The site on this L-dopachrome isomerase from Marasmiineae mixes nonpolar side chains, exposed backbone groups and a charged C-terminal tail. A binder has to cover the greasy surface while finding partners for the polar groups it takes away from water. The binder here is a nanobody (VHH).

Target sequence: MPIIELTTNVKAPDAKAFTTALSQKSAEILGMTKYVTVTYKYDESMIFGGTYDPAFTMNVLTVLGIPTEKNAGFSQGFFEFFEKELGVPNDRGYIVFNDPGADRLGYKGTTFNIILASMPSRD

Starting nanobody: EVQLVESGGGLVQPGGSLRLSCVGSGRINGIVFSGWYRQAPGQEPEFLARIRWDGSTTYADSVKGRFTISRDLAKSTVYLQMDYLKPEDTAVYYCNALAFDEPPEAWGQGTQVTVSS

Predicted structure:
Amino acid sequence: MPIIELTTNVKAPDAKAFTTALSQKSAEILGMTKYVTVTYKYDESMIFGGTYDPAFTMNVLTVLGIPTEKNAGFSQGFFEFFEKELGVPNDRGYIVFNDPGADRLGYKGTTFNIILASMPSRD
Amino acid sequence: EVQLVESGGGLVQPGGSLRLSCVGSGRINGIVFSGWYRQAPGQEPEFLARIRWDGSTTYADSVKGRFTISRDLAKSTVYLQMDYLKPEDTAVYYCNALAFDEPPEAWGQGTQVTVSS
Repeated sequence: MPIIELTTNVKAPDAKAFTTALSQKSAEILGMTKYVTVTYKYDESMIFGGTYDPAFTMNVLTVLGIPTEKNAGFSQGFFEFFEKELGVPNDRGYIVFNDPGADRLGYKGTTFNIILASMPSRD
Repeated sequence: EVQLVESGGGLVQPGGSLRLSCVGSGRINGIVFSGWYRQAPGQEPEFLARIRWDGSTTYADSVKGRFTISRDLAKSTVYLQMDYLKPEDTAVYYCNALAFDEPPEAWGQGTQVTVSS
């Protein structure tokens, strides 16, 4: 259920191969057991630190209360991946880790907090 | 997949305290809830406590006021603090957890708690 929105001034040669790789890597980094939704946007006009050299911004949205102490490790994993796959130096991007709460995520025509509350338990 | 290991059980005198730990490993960041159960020989399993993703807790009436569930998300650990223990609390204690996209619940192997003079 995590949602990743990547914007970069680096054009991936095969966008679907890239988003497939990022989705799989993101599941590994975030410690999730299933799929991660990825949107990739190429923006040739992105300026970062006053130059058009390789850069990115990324939003990582989750709603399950992953502790913020883990974000440094997540950041390291993503920056290593983007340096390897896009050639972006580790000082030319920002990642926003965002948790709006499960009551602010719509899914199946309802909110995620309602879906989670309906999951069975063994009382 | 999520794997759970309980620890902290043992022998304790009536009126004593124990703190059980349930350490999770694997893909542990999608947990919807975690809980504690116990089973004595010849008895049905008994629900004790649950903590949900939002931190809310639920307790069985039999242990309310004596047992406290808590967690340390950075350590992927759920705790059961057990105070004022009685011989009737003697059982194997199990933790469980449910990940959103990995039903059914994962279970630990259990840890023995014995309350005896």

All structures and outcomes come from computed models of the interface, and no affinity has been measured. Each trial changes the parent sequence, meaning the best design so far, and is compared with it. Numbering is sequential along each chain rather than following an antibody scheme, and changes always refer to the binder.

## Trial 1: positions 30, 101 and 105

The combination p.Gly30Tyr + p.Asp101Trp + p.Glu105His is predicted to be strongly deleterious and is dropped. No reliable complex emerges. In the parent, CDR1 Gly30 grazes target Met32 and Leu64, CDR3 Asp101 hydrogen-bonds to target Thr33 and the Lys34 backbone, and CDR3 Glu105 rests on target Arg122. Crowding or lost hydrogen bonds could be responsible, but no change can be singled out.

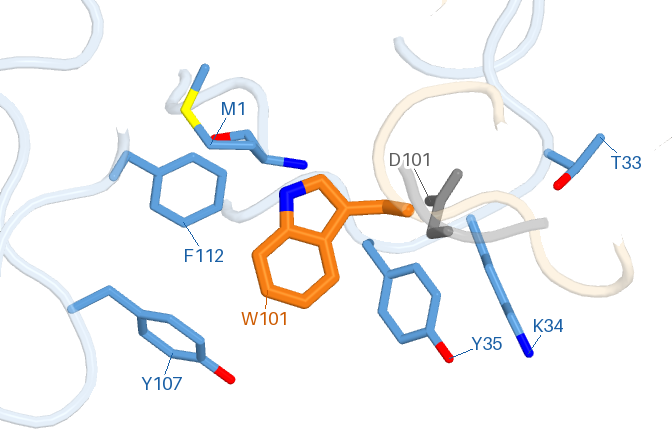
Change p.Asp101Trp near target Thr33 and Lys34, with the old side chain gray, the new one orange and target residues blue. Dashes in these pictures mark polar contacts in a single prediction; the description keeps to bonds found in a majority of the models.

## Trial 2: position 98

In CDR3, p.Leu98Arg is predicted to be beneficial and enters the parent sequence. Like leucine, arginine packs against target Met119, but it also hydrogen-bonds to the backbone of target Pro120. Its long stem and polar tip plausibly suit a spot where nonpolar surface adjoins exposed backbone.

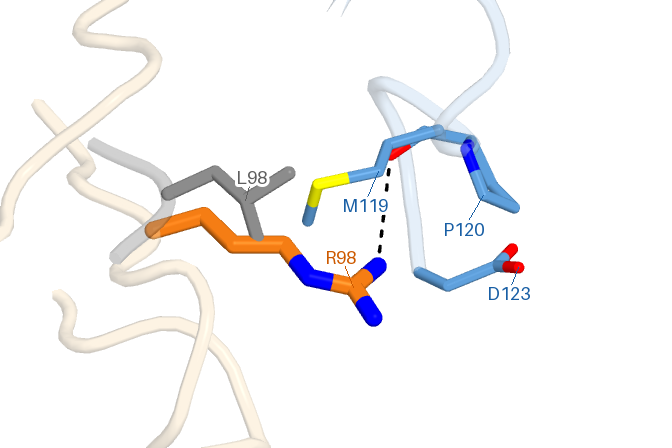
Change p.Leu98Arg with target Met119, Pro120 and Asp123.

## Trial 3: positions 29, 52 and 53

Together, p.Asn29Arg + p.Arg52Ser + p.Trp53Phe are predicted to be strongly deleterious, so the parent stays. The variant has no dependable binding geometry. CDR1 Asn29 normally hydrogen-bonds to target Lys70 and the Leu30 and Gly31 backbone. In CDR2, Trp53 covers target Leu64, Asn113 and Leu116, while Arg52 makes no lasting contact. Placing arginine beside the target's lysine or shrinking the ring could each be costly.

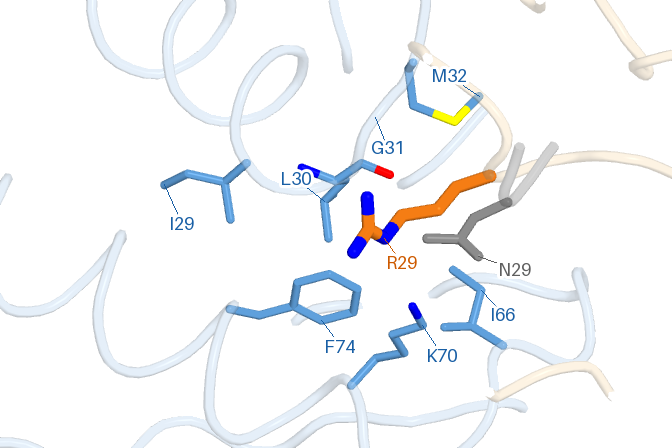
Change p.Asn29Arg with target Leu30, Gly31, Ile66 and Lys70.

## Trial 4: position 58

The CDR2 change p.Thr58Lys is predicted to be neutral and is not kept. Threonine has no stable target contact, whereas lysine forms a salt bridge with the terminal target Asp123. Water may compete well for that pairing, and binder Phe33 and Phe100 also lose their packing on target Met119.

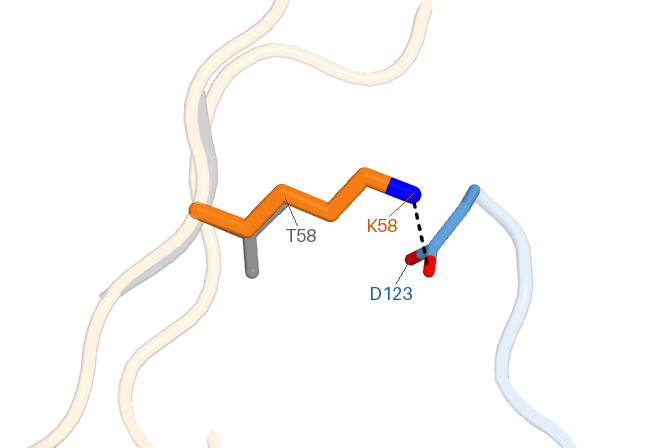
Change p.Thr58Lys with target Asp123.

## Trial 5: position 28

A deleterious effect is predicted for p.Ile28Leu in CDR1, and isoleucine stays. The backbone hydrogen bond from this position to target Gly31 fades to a faint contact. Moving the side chain's branch point may alter the loop's shape, as binder Val32 also loses target Leu64.

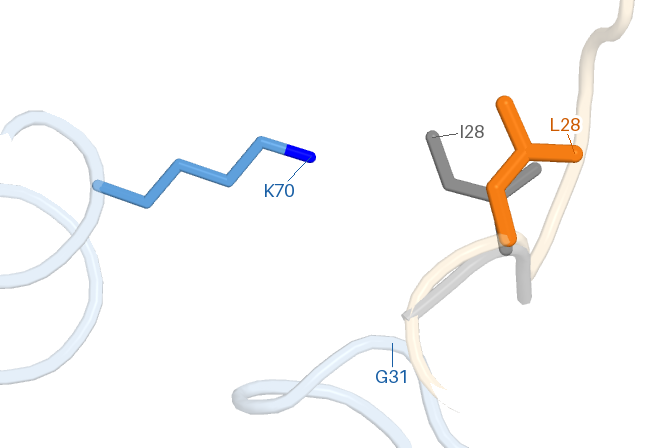
Change p.Ile28Leu with target Gly31 and Lys70.

## Trial 6: position 100

The CDR3 change p.Phe100Ile is predicted to be beneficial and is carried forward. Phenylalanine packs against target Phe112, Leu116 and Met119, while isoleucine keeps only Phe112. Elsewhere, binder Phe33 gains target Ser121 and framework Trp107 gains target Arg122, though some CDR1 contacts go. A smaller side chain may let the nanobody settle better against the tail.

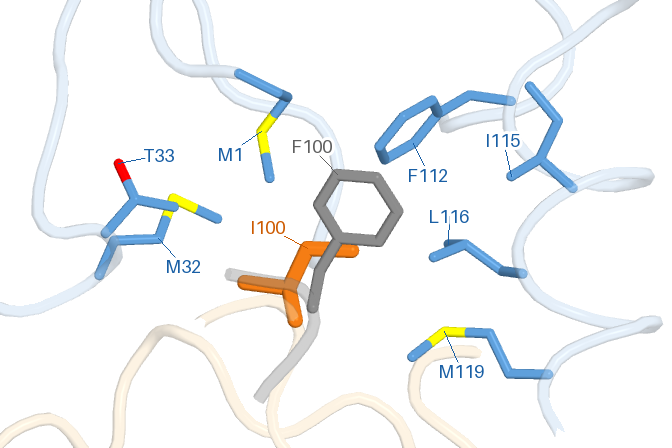
Change p.Phe100Ile with target Phe112, Leu116 and Met119.

## Trial 7: position 33

For p.Phe33Tyr in CDR1, the predicted effect is neutral, leaving the parent unchanged. The ring still lies against target Ser121, and tyrosine adds a hydrogen bond to the target Pro120 backbone. That bond may only repay the cost of removing water from the hydroxyl.

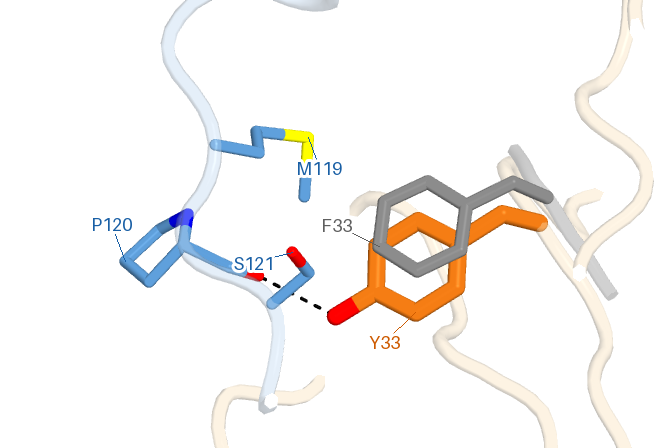
Change p.Phe33Tyr with target Met119, Pro120 and Ser121.

## Trial 8: positions 98, 99 and 100

The CDR3 set p.Arg98Leu + p.Ala99Leu + p.Ile100Trp is predicted to be deleterious and is set aside. Leu98 keeps target Met119 but loses Pro120, and position 99 only brushes Met119 with either side chain. Trp100 extends from target Phe112 to Met1 and Leu116. The result fits the earlier preferences for arginine at 98 and less bulk at 100, without separating them.

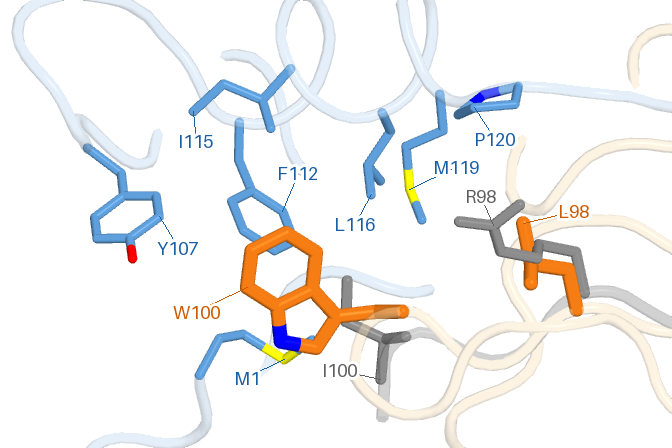
Changes p.Ile100Trp + p.Arg98Leu with target Met1, Phe112, Leu116, Met119 and Pro120.

## Trial 9: position 28

On the current parent, p.Ile28Leu is again predicted to be deleterious and is discarded. This time isoleucine only grazes target Gly31 and Lys70, and it is leucine that makes the backbone hydrogen bond to Gly31. That bond therefore cannot explain both results. A loop preference for β-branching is one possibility.

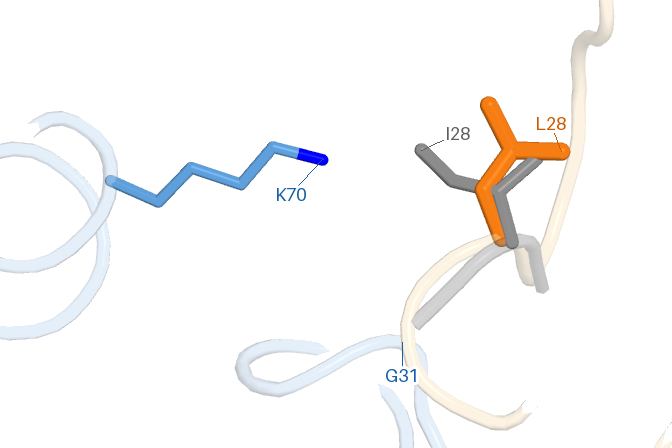
Change p.Ile28Leu beside target Gly31 and Lys70.

## Trial 10: position 53

On its own, p.Trp53Leu is predicted to be strongly deleterious, and tryptophan is retained. No credible complex is modelled. The broad indole spans target Leu64, Asn113 and Leu116, a surface that leucine is probably too small to cover despite being hydrophobic.

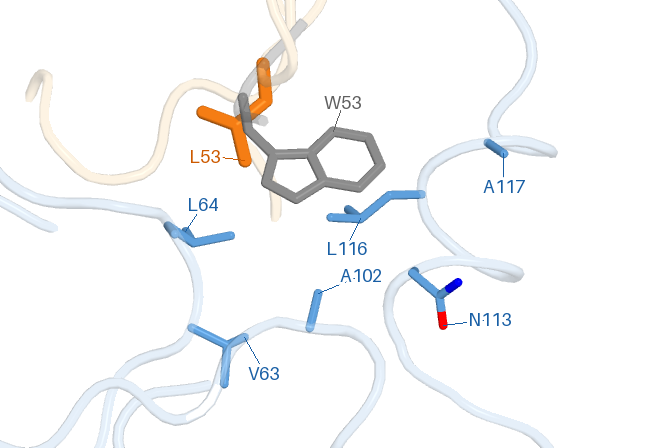
Change p.Trp53Leu with target Leu64, Asn113, Leu116 and Ala117.

## Trial 11: position 29

The prediction for p.Asn29Asp is strongly deleterious, so Asn29 remains. The variant finds no well-defined placement, although a negative charge might seem to suit target Lys70. Asparagine also bonds to the target Leu30 backbone and packs against Met32 and Ile66. Aspartate's side chain cannot donate to a backbone carbonyl, and its charge is probably costly to bury here.

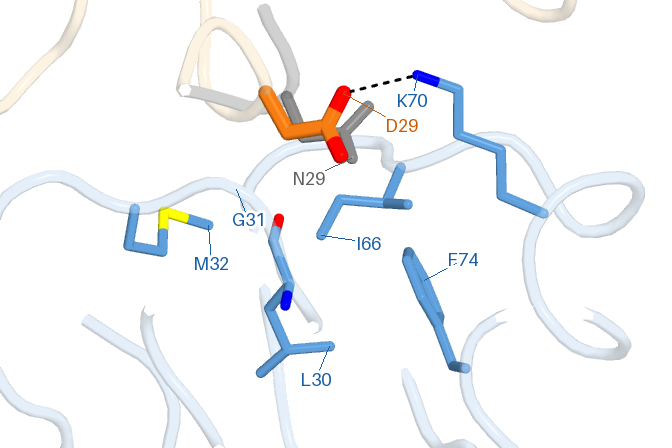
Change p.Asn29Asp with target Leu30, Met32, Ile66 and Lys70.

## Trial 12: positions 98, 101 and 104

Within CDR3, p.Arg98Leu + p.Asp101Glu + p.Pro104Asp is predicted to be strongly deleterious and is not adopted. Leu98 again gives up target Pro120. Glu101 keeps the bond to the target Lys34 backbone, adding a hydrogen bond to Thr33 and packing on Tyr35. Position 104 has no lasting contact before or after. These contacts hardly explain so large a drop, though losing proline could loosen the loop.

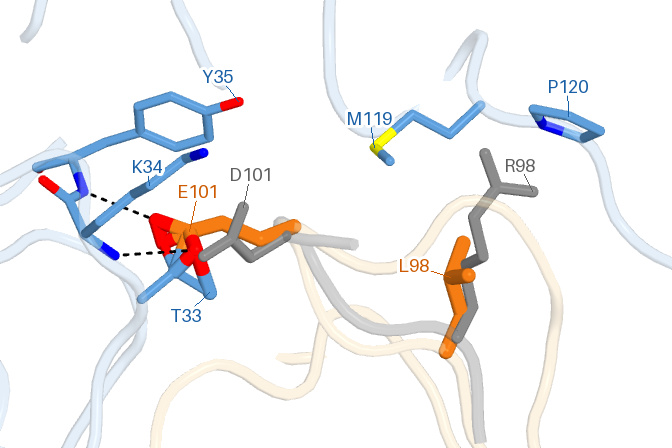
Changes p.Asp101Glu + p.Arg98Leu with target Thr33, Lys34, Tyr35, Met119 and Pro120.

## Trial 13: position 29

A strongly deleterious outcome is predicted for p.Asn29Trp, and the parent stands. Tryptophan keeps the bond to the target Leu30 backbone and packs widely, including against Leu64, Pro67 and Phe74. However, the hydrogen bonds from position 29 to target Gly31 and Lys70 disappear. Taken with the aspartate result, this suggests a need for a compact, neutral group that both donates and accepts hydrogen bonds.

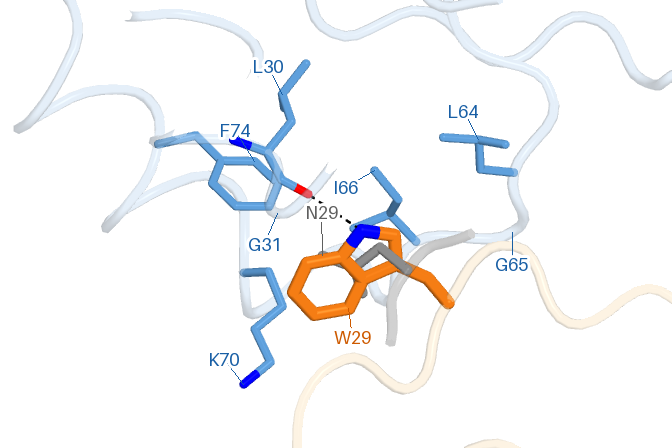
Change p.Asn29Trp with target Leu30, Gly31, Leu64, Lys70 and Phe74.

## Trial 14: position 105

The CDR3 change p.Glu105Phe is predicted to be beneficial and joins the parent sequence. Glutamate makes only a glancing contact with target Arg122, whereas phenylalanine packs along Ser121, Arg122 and Asp123. The ring probably gives the tail a flat surface to lie on, and it removes a negative charge near the target's acidic end. Binder Arg27 and Asp101 also gain hydrogen bonds to target Thr33.

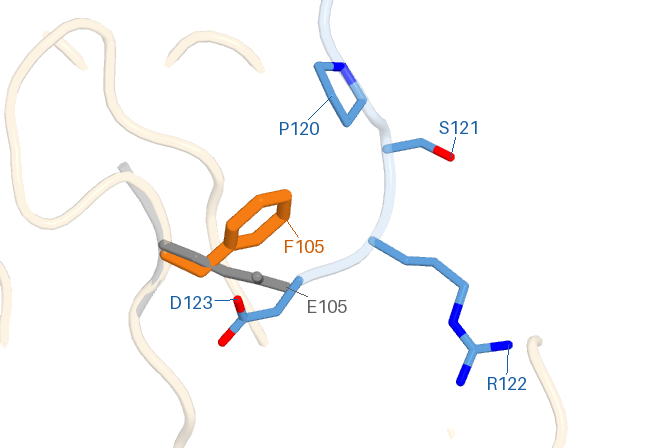
Change p.Glu105Phe with target Ser121, Arg122 and Asp123.

## Trial 15: positions 30, 53 and 100

Combining p.Gly30Phe + p.Trp53Val + p.Ile100Trp is predicted to be strongly deleterious, and none is kept. Phe30 turns a light touch into broad packing that includes target Met1, Met32 and Leu64, while Trp100 adds target Met1, Tyr107 and Leu116. Val53 retains target Leu64 but loses Asn113 and Leu116, and binder Asn29 loses its backbone bond to target Gly31. The added bulk does not appear to make up for these losses and may itself distort the fit.

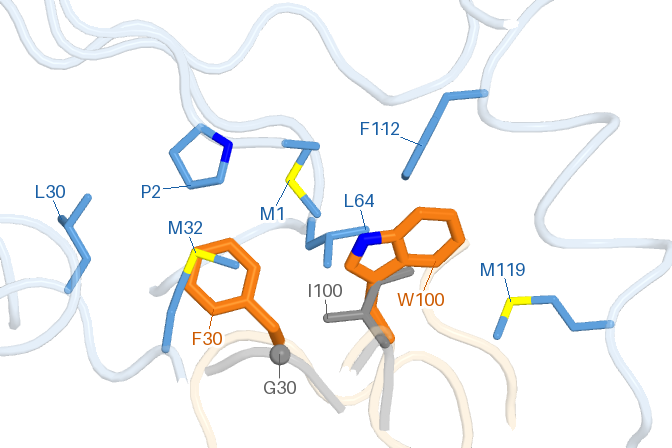
Changes p.Ile100Trp + p.Gly30Phe with target Met1, Met32, Leu64, Phe112 and Met119.

## Trial 16: positions 28, 99 and 100

The set p.Ile28Thr + p.Ala99Thr + p.Ile100Leu is predicted to be beneficial and becomes the parent sequence. Thr28, β-branched like isoleucine, still only skims target Gly31 and Lys70, and Thr99 loses the faint contact with target Met119. Position 100 moves from target Phe112 and Met119 to Met1 and Thr33, while binder Trp53 gains target Ala117. Repacking may account for the gain, but the changes cannot be credited separately.

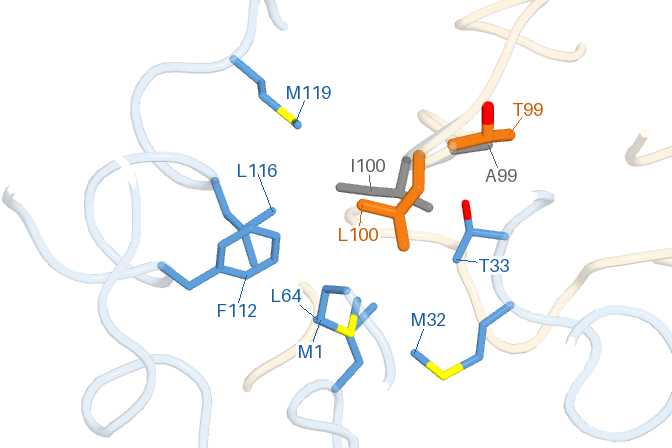
Changes p.Ile100Leu + p.Ala99Thr with target Met1, Thr33, Phe112 and Met119.

## Overall design and site preferences

The best design carries p.Ile28Thr + p.Leu98Arg + p.Ala99Thr + p.Phe100Leu + p.Glu105Phe. It is predicted to be far better than the starting nanobody, with a confidently modelled interface.

Final nanobody: EVQLVESGGGLVQPGGSLRLSCVGSGRTNGIVFSGWYRQAPGQEPEFLARIRWDGSTTYADSVKGRFTISRDLAKSTVYLQMDYLKPEDTAVYYCNARTLDEPPFAWGQGTQVTVSS

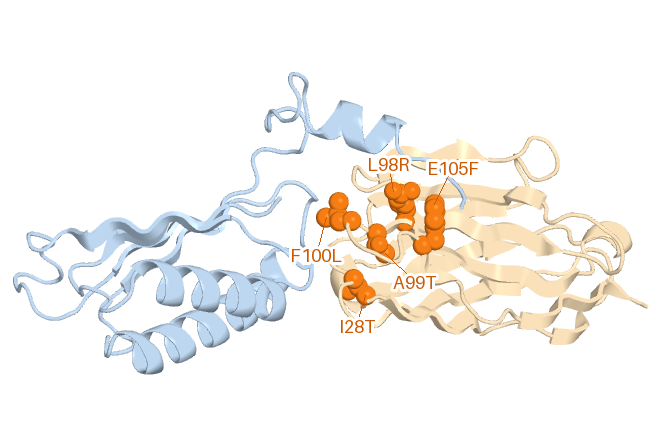
The final complex, with the target pale blue, the binder pale orange and side chains that differ from the start as orange spheres.

The predictions favor two binder anchors: the small amide of Asn29 among target Leu30, Gly31 and Lys70, and the large ring of Trp53 across target Leu64, Asn113, Leu116 and Ala117. Along the target's tail, they favor a long hydrogen-bond donor, Arg98, at Met119 and Pro120, and an aromatic face, Phe105, against Ser121 to Asp123. A medium aliphatic side chain suits position 100. Binder Arg27 and Asp101 hold the target loop around Thr33, although neither is changed alone.

The predictions argue against charge or bulk at binder position 29, a smaller side chain at 53 and leucine at 28. Large rings at 30 and tryptophan at 100 also fare poorly, but are seen only in combinations. Extra polar bonds to the tail from positions 33 and 58 bring no predicted gain, and wider packing helps little when it disturbs an anchor.